# Reading a Charged, Aromatic Surface: A Minibinder Against a Hyalangium Acetyltransferase

This site poses a problem of mixed chemistry. Lysines and arginines sit close to glutamates, so a charge that suits one neighbor may offend the next. Between them lie tyrosines, phenylalanines and small greasy patches, which reward shape and aromatic surface more than charge. A binder has to match each patch without upsetting the one beside it.

The target is a GCN5-related N-acetyltransferase from Hyalangium; the sequence shown may be one domain of it. The binder is a small protein of three helices. Everything said here about structure or binding was computed, and none of it was measured.

Target sequence: MAPRTARFSLRKFTSGDVGLYHQLTGNVRVMQFVTGRPFTWEETAEKFERILARSAQHEHEGVYAIHDSGTDEFVGAAALLREPTGRVELGYRILDTHWGRGIATEVAAELLRFGLHVLHAPAVVAYVDAENTASIRVLEKIGMRRVATTSEGGCTEHEYLLG

Starting binder sequence: SAERLRERLRRLLSFMSPRARRQLYKERRRRGQLTPIEGATEEELREYYRQAEEAYAKYDDDPSN

Predicted structure:
């Protein structure tokens, strides 16, 4: 059974959804702490093919489109991606026009539960730029703990874990 | 030229997800190859670019936080 929350549905992207994905990747505010710049449509299309391929490899691991269950509005994307160690990485991106609604917290909490209890991951991990204070607050609110900090290539990143 | 390689490498790094960049930097640390782009020779830049392409192909599974 797929993950879902009280206010949001989660379904995997399909080939017709590249425009939805581009709403995220073409937006500098959304991409600030991911790559530091927005993507062109061509760059988005390349990334989109990769997420489709990854999502096709497993029933529940991969990348999800998030829609508001009441309005059917696209609000963001989230992911559960298995690491070679068996841990599952949790990620999310919410459209900036929908920030301040508790979406990331609600979705990340469900994906954390799903990763631990449905995917049976020995642990769920998340990584966050040390300057992304909003995302740090989300990870802490859902009960994850900081377990490492690394600085590489001019970027400081925290690793969060539960399990 | 070295400057063209730097520009291509910067573009690729800016396209890579944090997950792919994380794995790239791990590999470069393991090999002792942490020379910054600005200080790298053309030979070092070619190897860096090769490593970045490999990490992109293997680990770039967007999205990340």
């Amino acid at each position: 059974m797929a993950p879902r929350t009280a206010r949001f549905s989660l379904r995997k992207f399909t080939s017709g959804d590249v425009g939805l994905y581009h709403q995220l990747t073409g937006n500098v505010r959304v991409m600030q702490f991911v790559t530091g710049r927005p993507f062109t449509w061509e760059e988005t299309a390349e990334k989109f093919e990769r997420i489709l391929a990854r999502s096709a490899q497993h029933e529940h691991e991969g990348v999800y489109a998030i829609h508001d269950s009441g309005t059917d509005e696209f609000v963001g994307a989230a992911a559960l991606l298995r690491e070679p160690t068996g841990r599952v990485e949790l990620g999310y991106r919410i459209l900036d026009t929908h920030w301040g609604r508790g979406i990331a917290t609600e979705v990340a909490a469900e994906l954390l539960r799903f990763g631990l209890h449905v995917l049976h991951a020995p642990a769920v991990v998340a990584y966050v730029d040390a300057e992304n204070t909003a995302s740090i607050r989300v990870l802490e609110k859902i009960g994850m703990r900081r377990v490492a900090t690394t600085s590489e290539g001019g970027c400081t990143e925290h690793e969060y874990l539960l399990g | 030229s070295a400057e063209r390689l730097r520009e291509r490498l910067r573009r690729l790094l800016s396209f890579m997800s944090p997950r792919a960049r994380r794995q790239l930097y791990k590999e470069r640390r393991r090999r002792g190859q942490l020379t910054p782009i600005e200080g790298a020779t053309e030979e070092e830049l070619r190897e860096y670019y090769r490593q970045a392409e490999e990490a992109y192909a293997k680990y770039d599974d967007d999205p990340s936080n």

This starting binder was the first template. In its model, helix 1 and the loop after it faced target residues Arg37 to Lys47. Helix 2 faced the acidic residues Glu89, Glu152 and Glu157. Helix 3 and the C-terminal loop ran from Arg50 to Tyr21, Arg93 and Tyr92. Each round changed the current template, and a mutation was carried forward only if the template was replaced.

## The C-terminal loop and the helix faces

The first round was N65I, at the last residue of the binder's C-terminal loop. It was predicted to be neutral, and the template stayed. The Asn65 side chain had hydrogen-bonded to the backbone of target Tyr92 and Tyr127. Ile65 gave that up and lay against Gly91, Tyr92, Val128 and Leu139. Greasy contact probably made up for the lost polar contact.

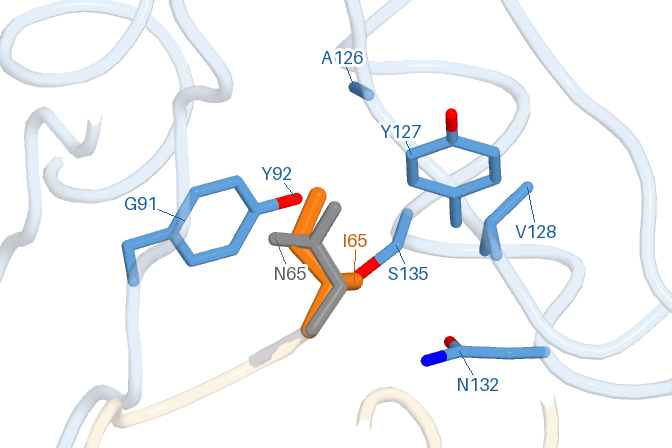
Close-up of N65I, with the old side chain in gray, the new one in orange and target residues including Gly91, Tyr92, Tyr127 and Val128 in blue. These views use one predicted model apiece and draw its polar contacts as dashes; the text goes by what most predictions agree on, which may be fewer bonds.

Next came F15W/R29K/A57V, one mutation on each helix. Predicted affinity decreased sharply, and the template was kept. Phe15 had rested on target Phe39, Glu43, Glu46 and Lys47, Arg29 had paired with Glu152, and the backbone of Ala57 had hydrogen-bonded to Arg50. The model of the variant was too uncertain to show what replaced these contacts. The three changes came together, so none can be blamed alone.

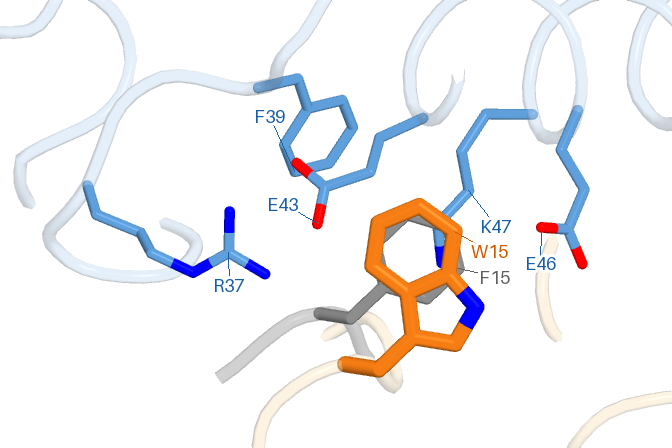
Close-up of F15W beside target residues Arg37, Phe39, Glu43, Glu46 and Lys47.

The following round was R22Y/D62P/P63Q, with one change in helix 2 and two in the C-terminal loop. It was predicted to be strongly deleterious, so the template did not move. Arg22 had paired with target Glu89 and Glu157. Asp62 had hydrogen-bonded to Tyr21 and paired with Arg93, while Pro63 had touched Val63 and Ala79. Tyrosine and proline carry no charge to replace those salt bridges, which may have contributed. Again the variant had no reliable placement, and the shares cannot be separated.

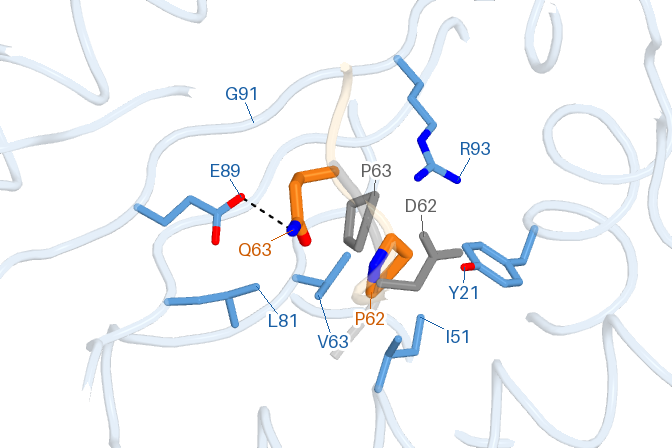
Close-up of D62P and P63Q, with target residues including Tyr21, Val63, Leu81 and Arg93.

## Helix 1, helix 2 and the lysine-arginine patch

F15I returned to helix 1, this time as a single change. Predicted affinity decreased, and the template remained. The backbone hydrogen bond from position 15 to target Lys47 survived, but the side chain's contact with Phe39, Glu43, Glu46 and Lys47 disappeared. Elsewhere, binder Arg19 gained a hydrogen bond to the backbone of Arg82. The likely reason for the loss is that isoleucine is smaller than phenylalanine and has no aromatic ring.

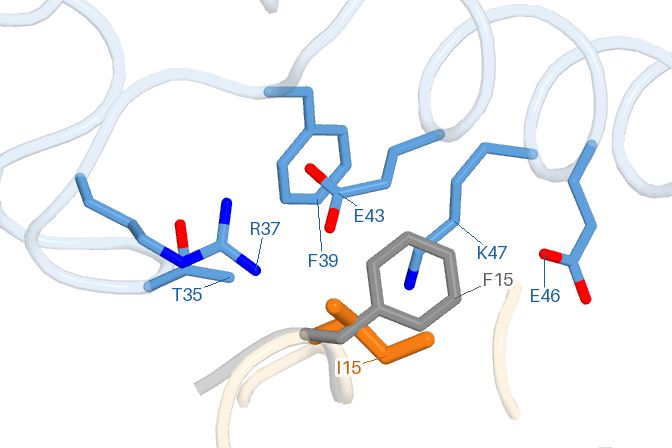
Close-up of F15I, with target residues including Phe39, Glu43, Glu46 and Lys47.

R19H followed, on helix 2. It was predicted to be deleterious, and the template stood. Arg19 had paired with target Glu89 while sitting uncomfortably near Arg54, a like charge. His19 instead lay against Tyr127 and Glu157 and hydrogen-bonded to Glu157. Around it, Arg21 lost its hydrogen bond to the backbone of Val34, and Arg22 lost its salt bridge with Glu89. In this setting, the weakened charge pairing with Glu89 may have outweighed what histidine gained.

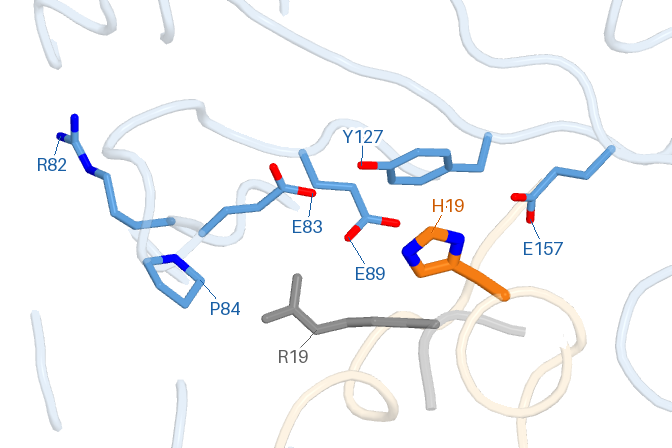
Close-up of R19H, with target residues including Glu89, Tyr127 and Glu157.

Then came Y56R, on helix 3. Predicted affinity decreased, with no change of template. Tyr56 had hydrogen-bonded to target Glu46 and rested on Arg50, and its backbone had also hydrogen-bonded to Arg50. No dependable placement emerged for the arginine. One plausible cause is repulsion between two positive charges, Arg56 and target Arg50, although nearby Glu46 could have offset some of it.

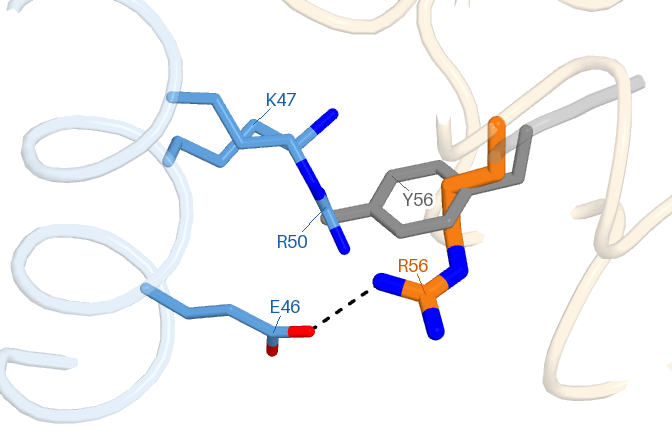
Close-up of Y56R, with target residues Glu46, Lys47 and Arg50.

R11G changed a residue on helix 1 at the margin of the interface. The prediction was neutral, and the template was retained. Arg11 had made only a glancing contact with target Arg37, and Gly11 made no lasting one. There was probably little binding contact here to lose.

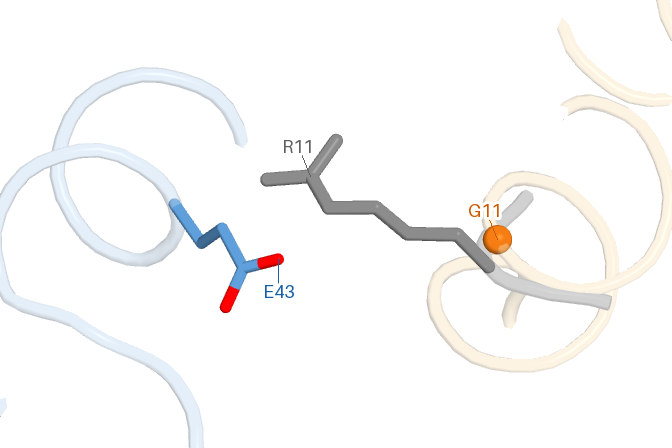
Close-up of R11G, with target residue Glu43.

M16E/A57Q/D60S touched the loop after helix 1, helix 3 and the C-terminal loop. Predicted affinity fell heavily, and the template was unchanged. Met16 had only grazed target Thr35 and Lys47. The backbone of Ala57 had hydrogen-bonded to Arg50, and so had that of Asp60, whose side chain paired with Lys47. Serine has no charge to keep that pairing, which may be part of the answer. The modelled complex was too unsure to say more, and the changes were not tested apart.

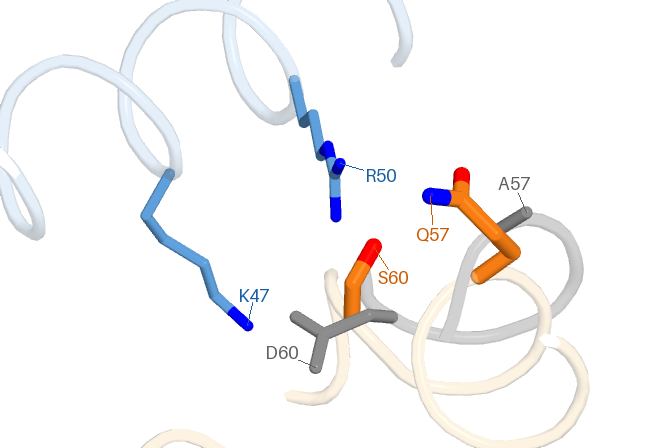
Close-up of A57Q and D60S, with target residues Lys47 and Arg50.

R11I brought a second substitution at position 11. It too was predicted to be neutral, leaving the template in place. Isoleucine brushed target Arg37 about as lightly as arginine had. As with glycine, the side chain probably sat too far out to matter much.

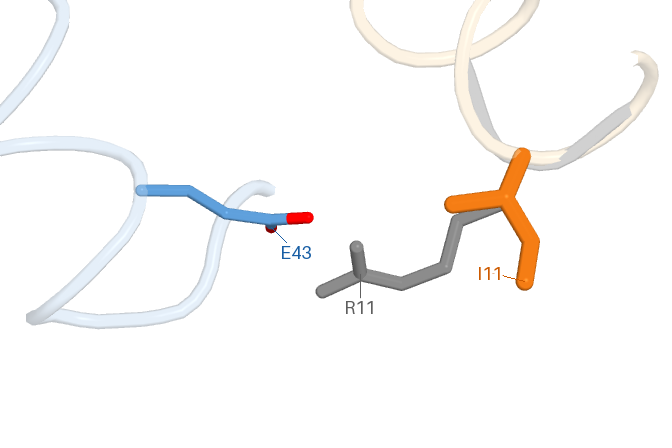
Close-up of R11I, with target residue Glu43.

## Position 19 and the C-terminal loop together

R19H/D62E/N65I combined changes on helix 2 and in the C-terminal loop. Predicted affinity increased greatly, and this variant became the new template, carrying His19, Glu62 and Ile65 forward.

His19 again met target Tyr127 and Glu157. Glu62 kept the hydrogen bond to Tyr21 and the salt bridge with Arg93, and added contact with Tyr21 and Lys47. Ile65 lay against Gly91, Tyr92 and Leu139. The backbone of Ser14 also gained a hydrogen bond to Arg37. Not everything improved: Arg22 still lost its salt bridge with Glu89, and Asp61 now rested against that same glutamate, a like charge.

Glutamate's longer side chain may have helped it reach Lys47 while keeping its charge. But R19H alone had been predicted to be deleterious and N65I alone neutral, while D62E had not been tested by itself. The gain belongs to the combination, and the contacts do not fully explain it.

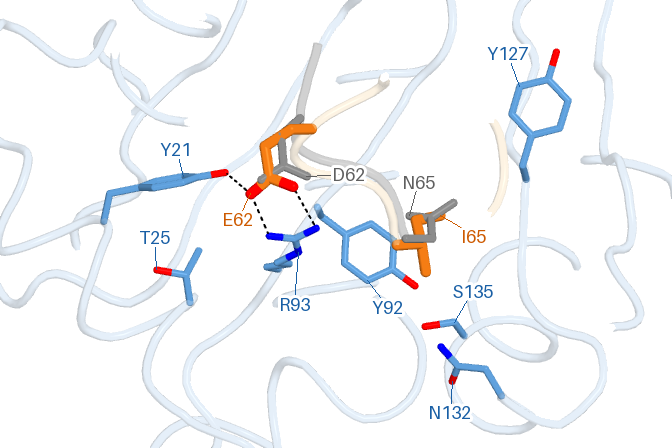
Close-up of D62E and N65I, with target residues including Tyr21, Tyr92, Arg93 and Tyr127.

H19R/Y25R/I65N returned positions 19 and 65 to their starting residues and changed Tyr25 on helix 2. The prediction was strongly deleterious, and the new template was kept. Arg19 recovered its pairing with target Glu89, but also its closeness to Arg54. Arg25 formed salt bridges with Glu152 and Glu157, while Asn65 exchanged greasy contact for hydrogen bonds to the backbone of Tyr92 and Tyr127. On paper the added charge pairs look attractive, so the contacts do not account for so large a drop.

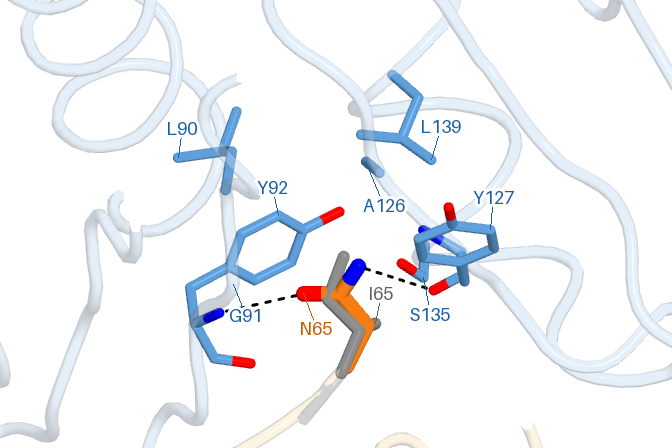
Close-up of I65N, with target residues including Gly91, Tyr92, Tyr127 and Leu139.

G39E sat in the loop between helices 2 and 3. It was predicted to be neutral, and the template stayed as it was. Neither the glycine nor the glutamate made a lasting contact with the target, which probably explains the indifference.

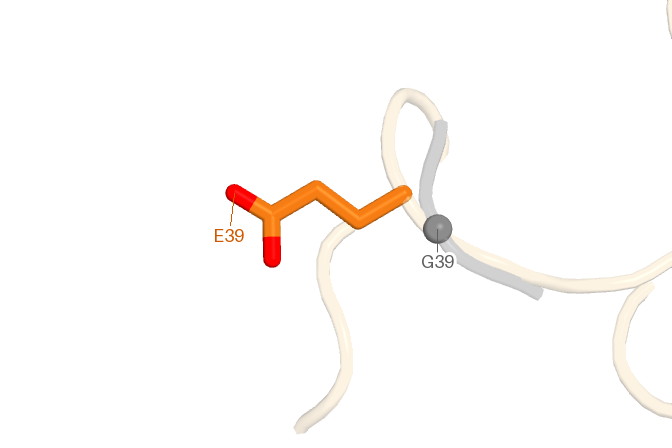
Close-up of G39E, with no target residue close enough to be drawn.

## The acidic strands and the charged loop

R21H/R22L/K58M put changes on helices 2 and 3. Predicted affinity decreased by a wide margin, so the template held. Arg22 had paired with target Glu157 and touched Cys155; Leu22 lay against Glu152 and Glu157 instead. His21 lost a faint contact with Val34. Met58 gained contact with Pro84 and a backbone hydrogen bond to Arg54. A greasy leucine facing two acids is a poor chemical match and may have contributed, but the round does not isolate it.

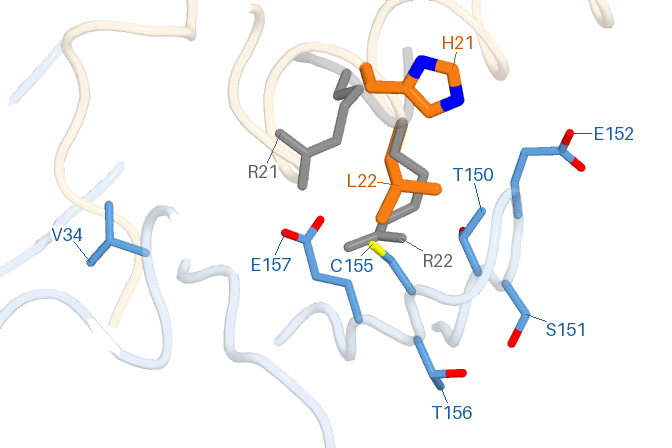
Close-up of R21H and R22L, with target residues including Val34, Glu152, Cys155 and Glu157.

E62I tested the C-terminal loop with a single change. It was predicted to be strongly deleterious, and the template was not replaced. Glu62 had hydrogen-bonded to target Tyr21, paired with Arg93 and touched Lys47. Ile62 turned to Leu81 and Glu89 instead. Asp61 did form a salt bridge with Arg54, but that evidently did not compensate. The simplest inference is that isoleucine cannot supply the negative charge that Arg93 favors.

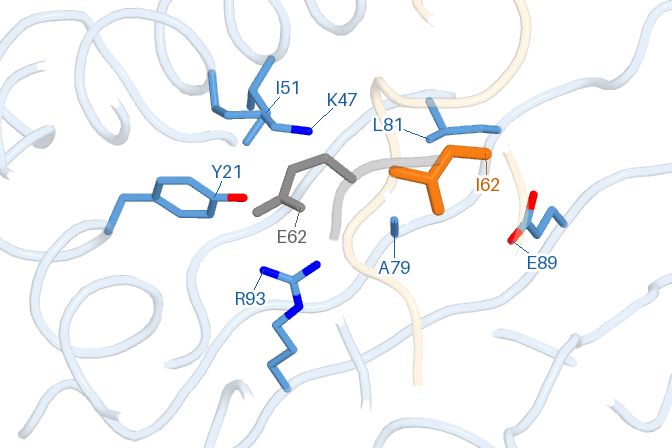
Close-up of E62I, with target residues including Tyr21, Lys47, Leu81, Glu89 and Arg93.

Y56P/D60Y/E62R changed helix 3 and the C-terminal loop. Predicted affinity dropped severely, with the template again retained. Tyr56 had rested on target Arg50, Asp60 had paired with Lys47, and Glu62 had paired with Arg93. The changes removed one negative charge and reversed another beside basic residues, a likely source of trouble. With no trustworthy placement for the variant, the individual effects stay unresolved.

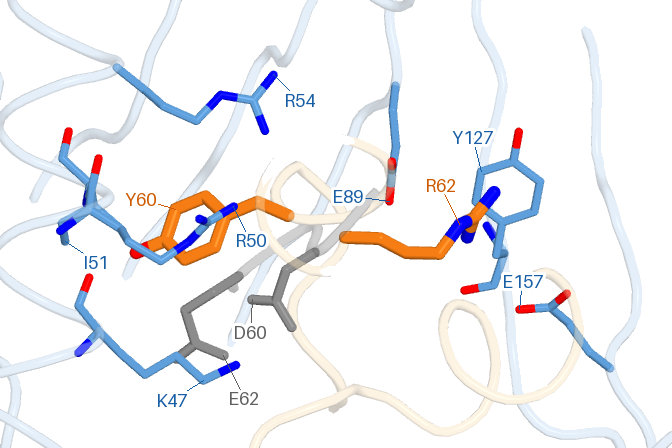
Close-up of D60Y and E62R, with the variant laid onto the earlier design's pose and target residues including Lys47, Arg50 and Arg54.

R22T changed helix 2 alone. It was predicted to be beneficial, and Thr22 joined His19, Glu62 and Ile65 in the template. The salt bridge with target Glu157 was lost, yet Thr22 still touched Glu157 and now Thr150. Nearby, Lys26 met Thr150 and Arg29 gained contact with Glu152. The backbone of Ala57 hydrogen-bonded to Arg50, while Tyr56 lost its side-chain contact there. Perhaps the smaller, still polar threonine left room for its basic neighbors to serve this acidic patch.

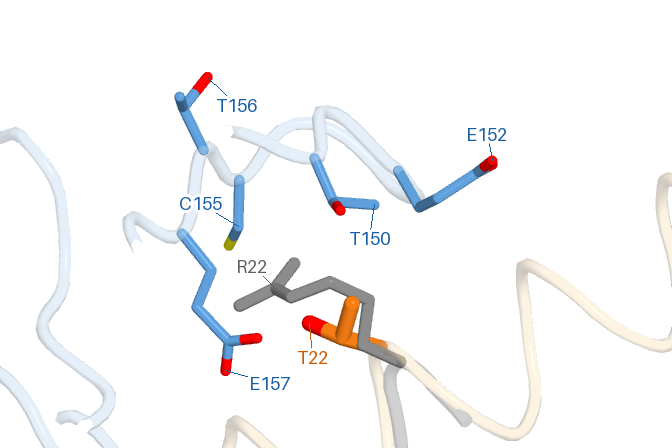
Close-up of R22T, with target residues including Thr150, Glu152, Cys155 and Glu157.

H19R/E62D/I65N restored the starting residues at all three positions while keeping Thr22. The predicted effect was severely deleterious, and the template stood. At stake were His19's contacts with target Tyr127 and Glu157, Glu62's with Tyr21, Lys47 and Arg93, and Ile65's with Gly91, Tyr92 and Leu139. Aspartate keeps the negative charge, so charge alone cannot explain the drop. The variant's placement was unclear, and no single reversal can be blamed.

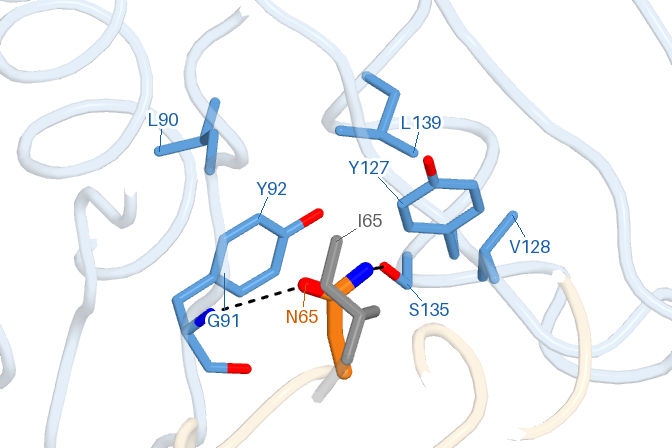
Close-up of I65N, with target residues including Gly91, Tyr92, Val128 and Leu139.

## The whole interface

The overall best was the template carrying R19H/R22T/D62E/N65I, whose predicted affinity was far higher than that of the starting binder.

Final binder sequence: SAERLRERLRRLLSFMSPHARTQLYKERRRRGQLTPIEGATEEELREYYRQAEEAYAKYDDEPSI

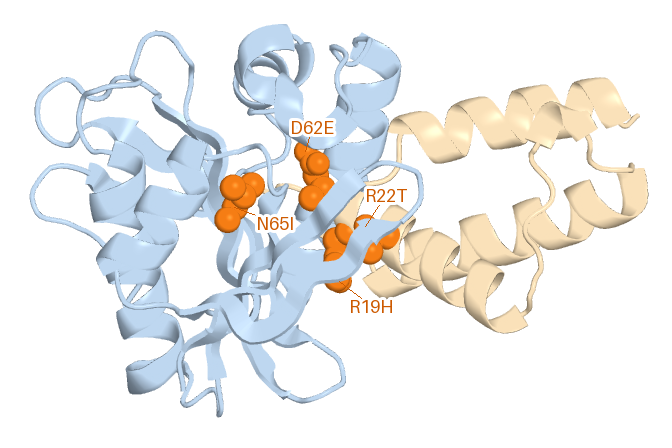
The whole final complex, with the target in pale blue, the binder in pale orange and the side chains that differ from the start as orange spheres.

What does this target want from a binder? The predictions favor an aromatic residue at position 15, where phenylalanine covers target Phe39, Glu43, Glu46 and Lys47; isoleucine alone was worse. They also favor keeping Tyr56 near Arg50, since arginine alone was worse there.

At position 62 they favor an acid facing Tyr21, Lys47 and Arg93. Isoleucine alone was strongly unfavorable. Glutamate belongs to the best design, though its advantage over aspartate was never isolated. Asp60, opposite Lys47, looks worth keeping, but it was changed only alongside other residues.

Facing Glu157 and Thr150, small, polar Thr22 was favored over arginine. Leucine and tyrosine appeared there only in unfavorable combinations, so the case against them is weaker. Histidine at 19 and isoleucine at 65 are best treated as partners of Glu62: histidine alone was unfavorable in the starting binder, and isoleucine alone made no difference.

Positions 11 and 39 tolerated what was tried, and offer little leverage. The broader lesson is to match charge where a partner is clear, keep aromatic surface where it is used, and judge a mutation in the template that will carry it. An extra salt bridge in a model did not guarantee better predicted binding.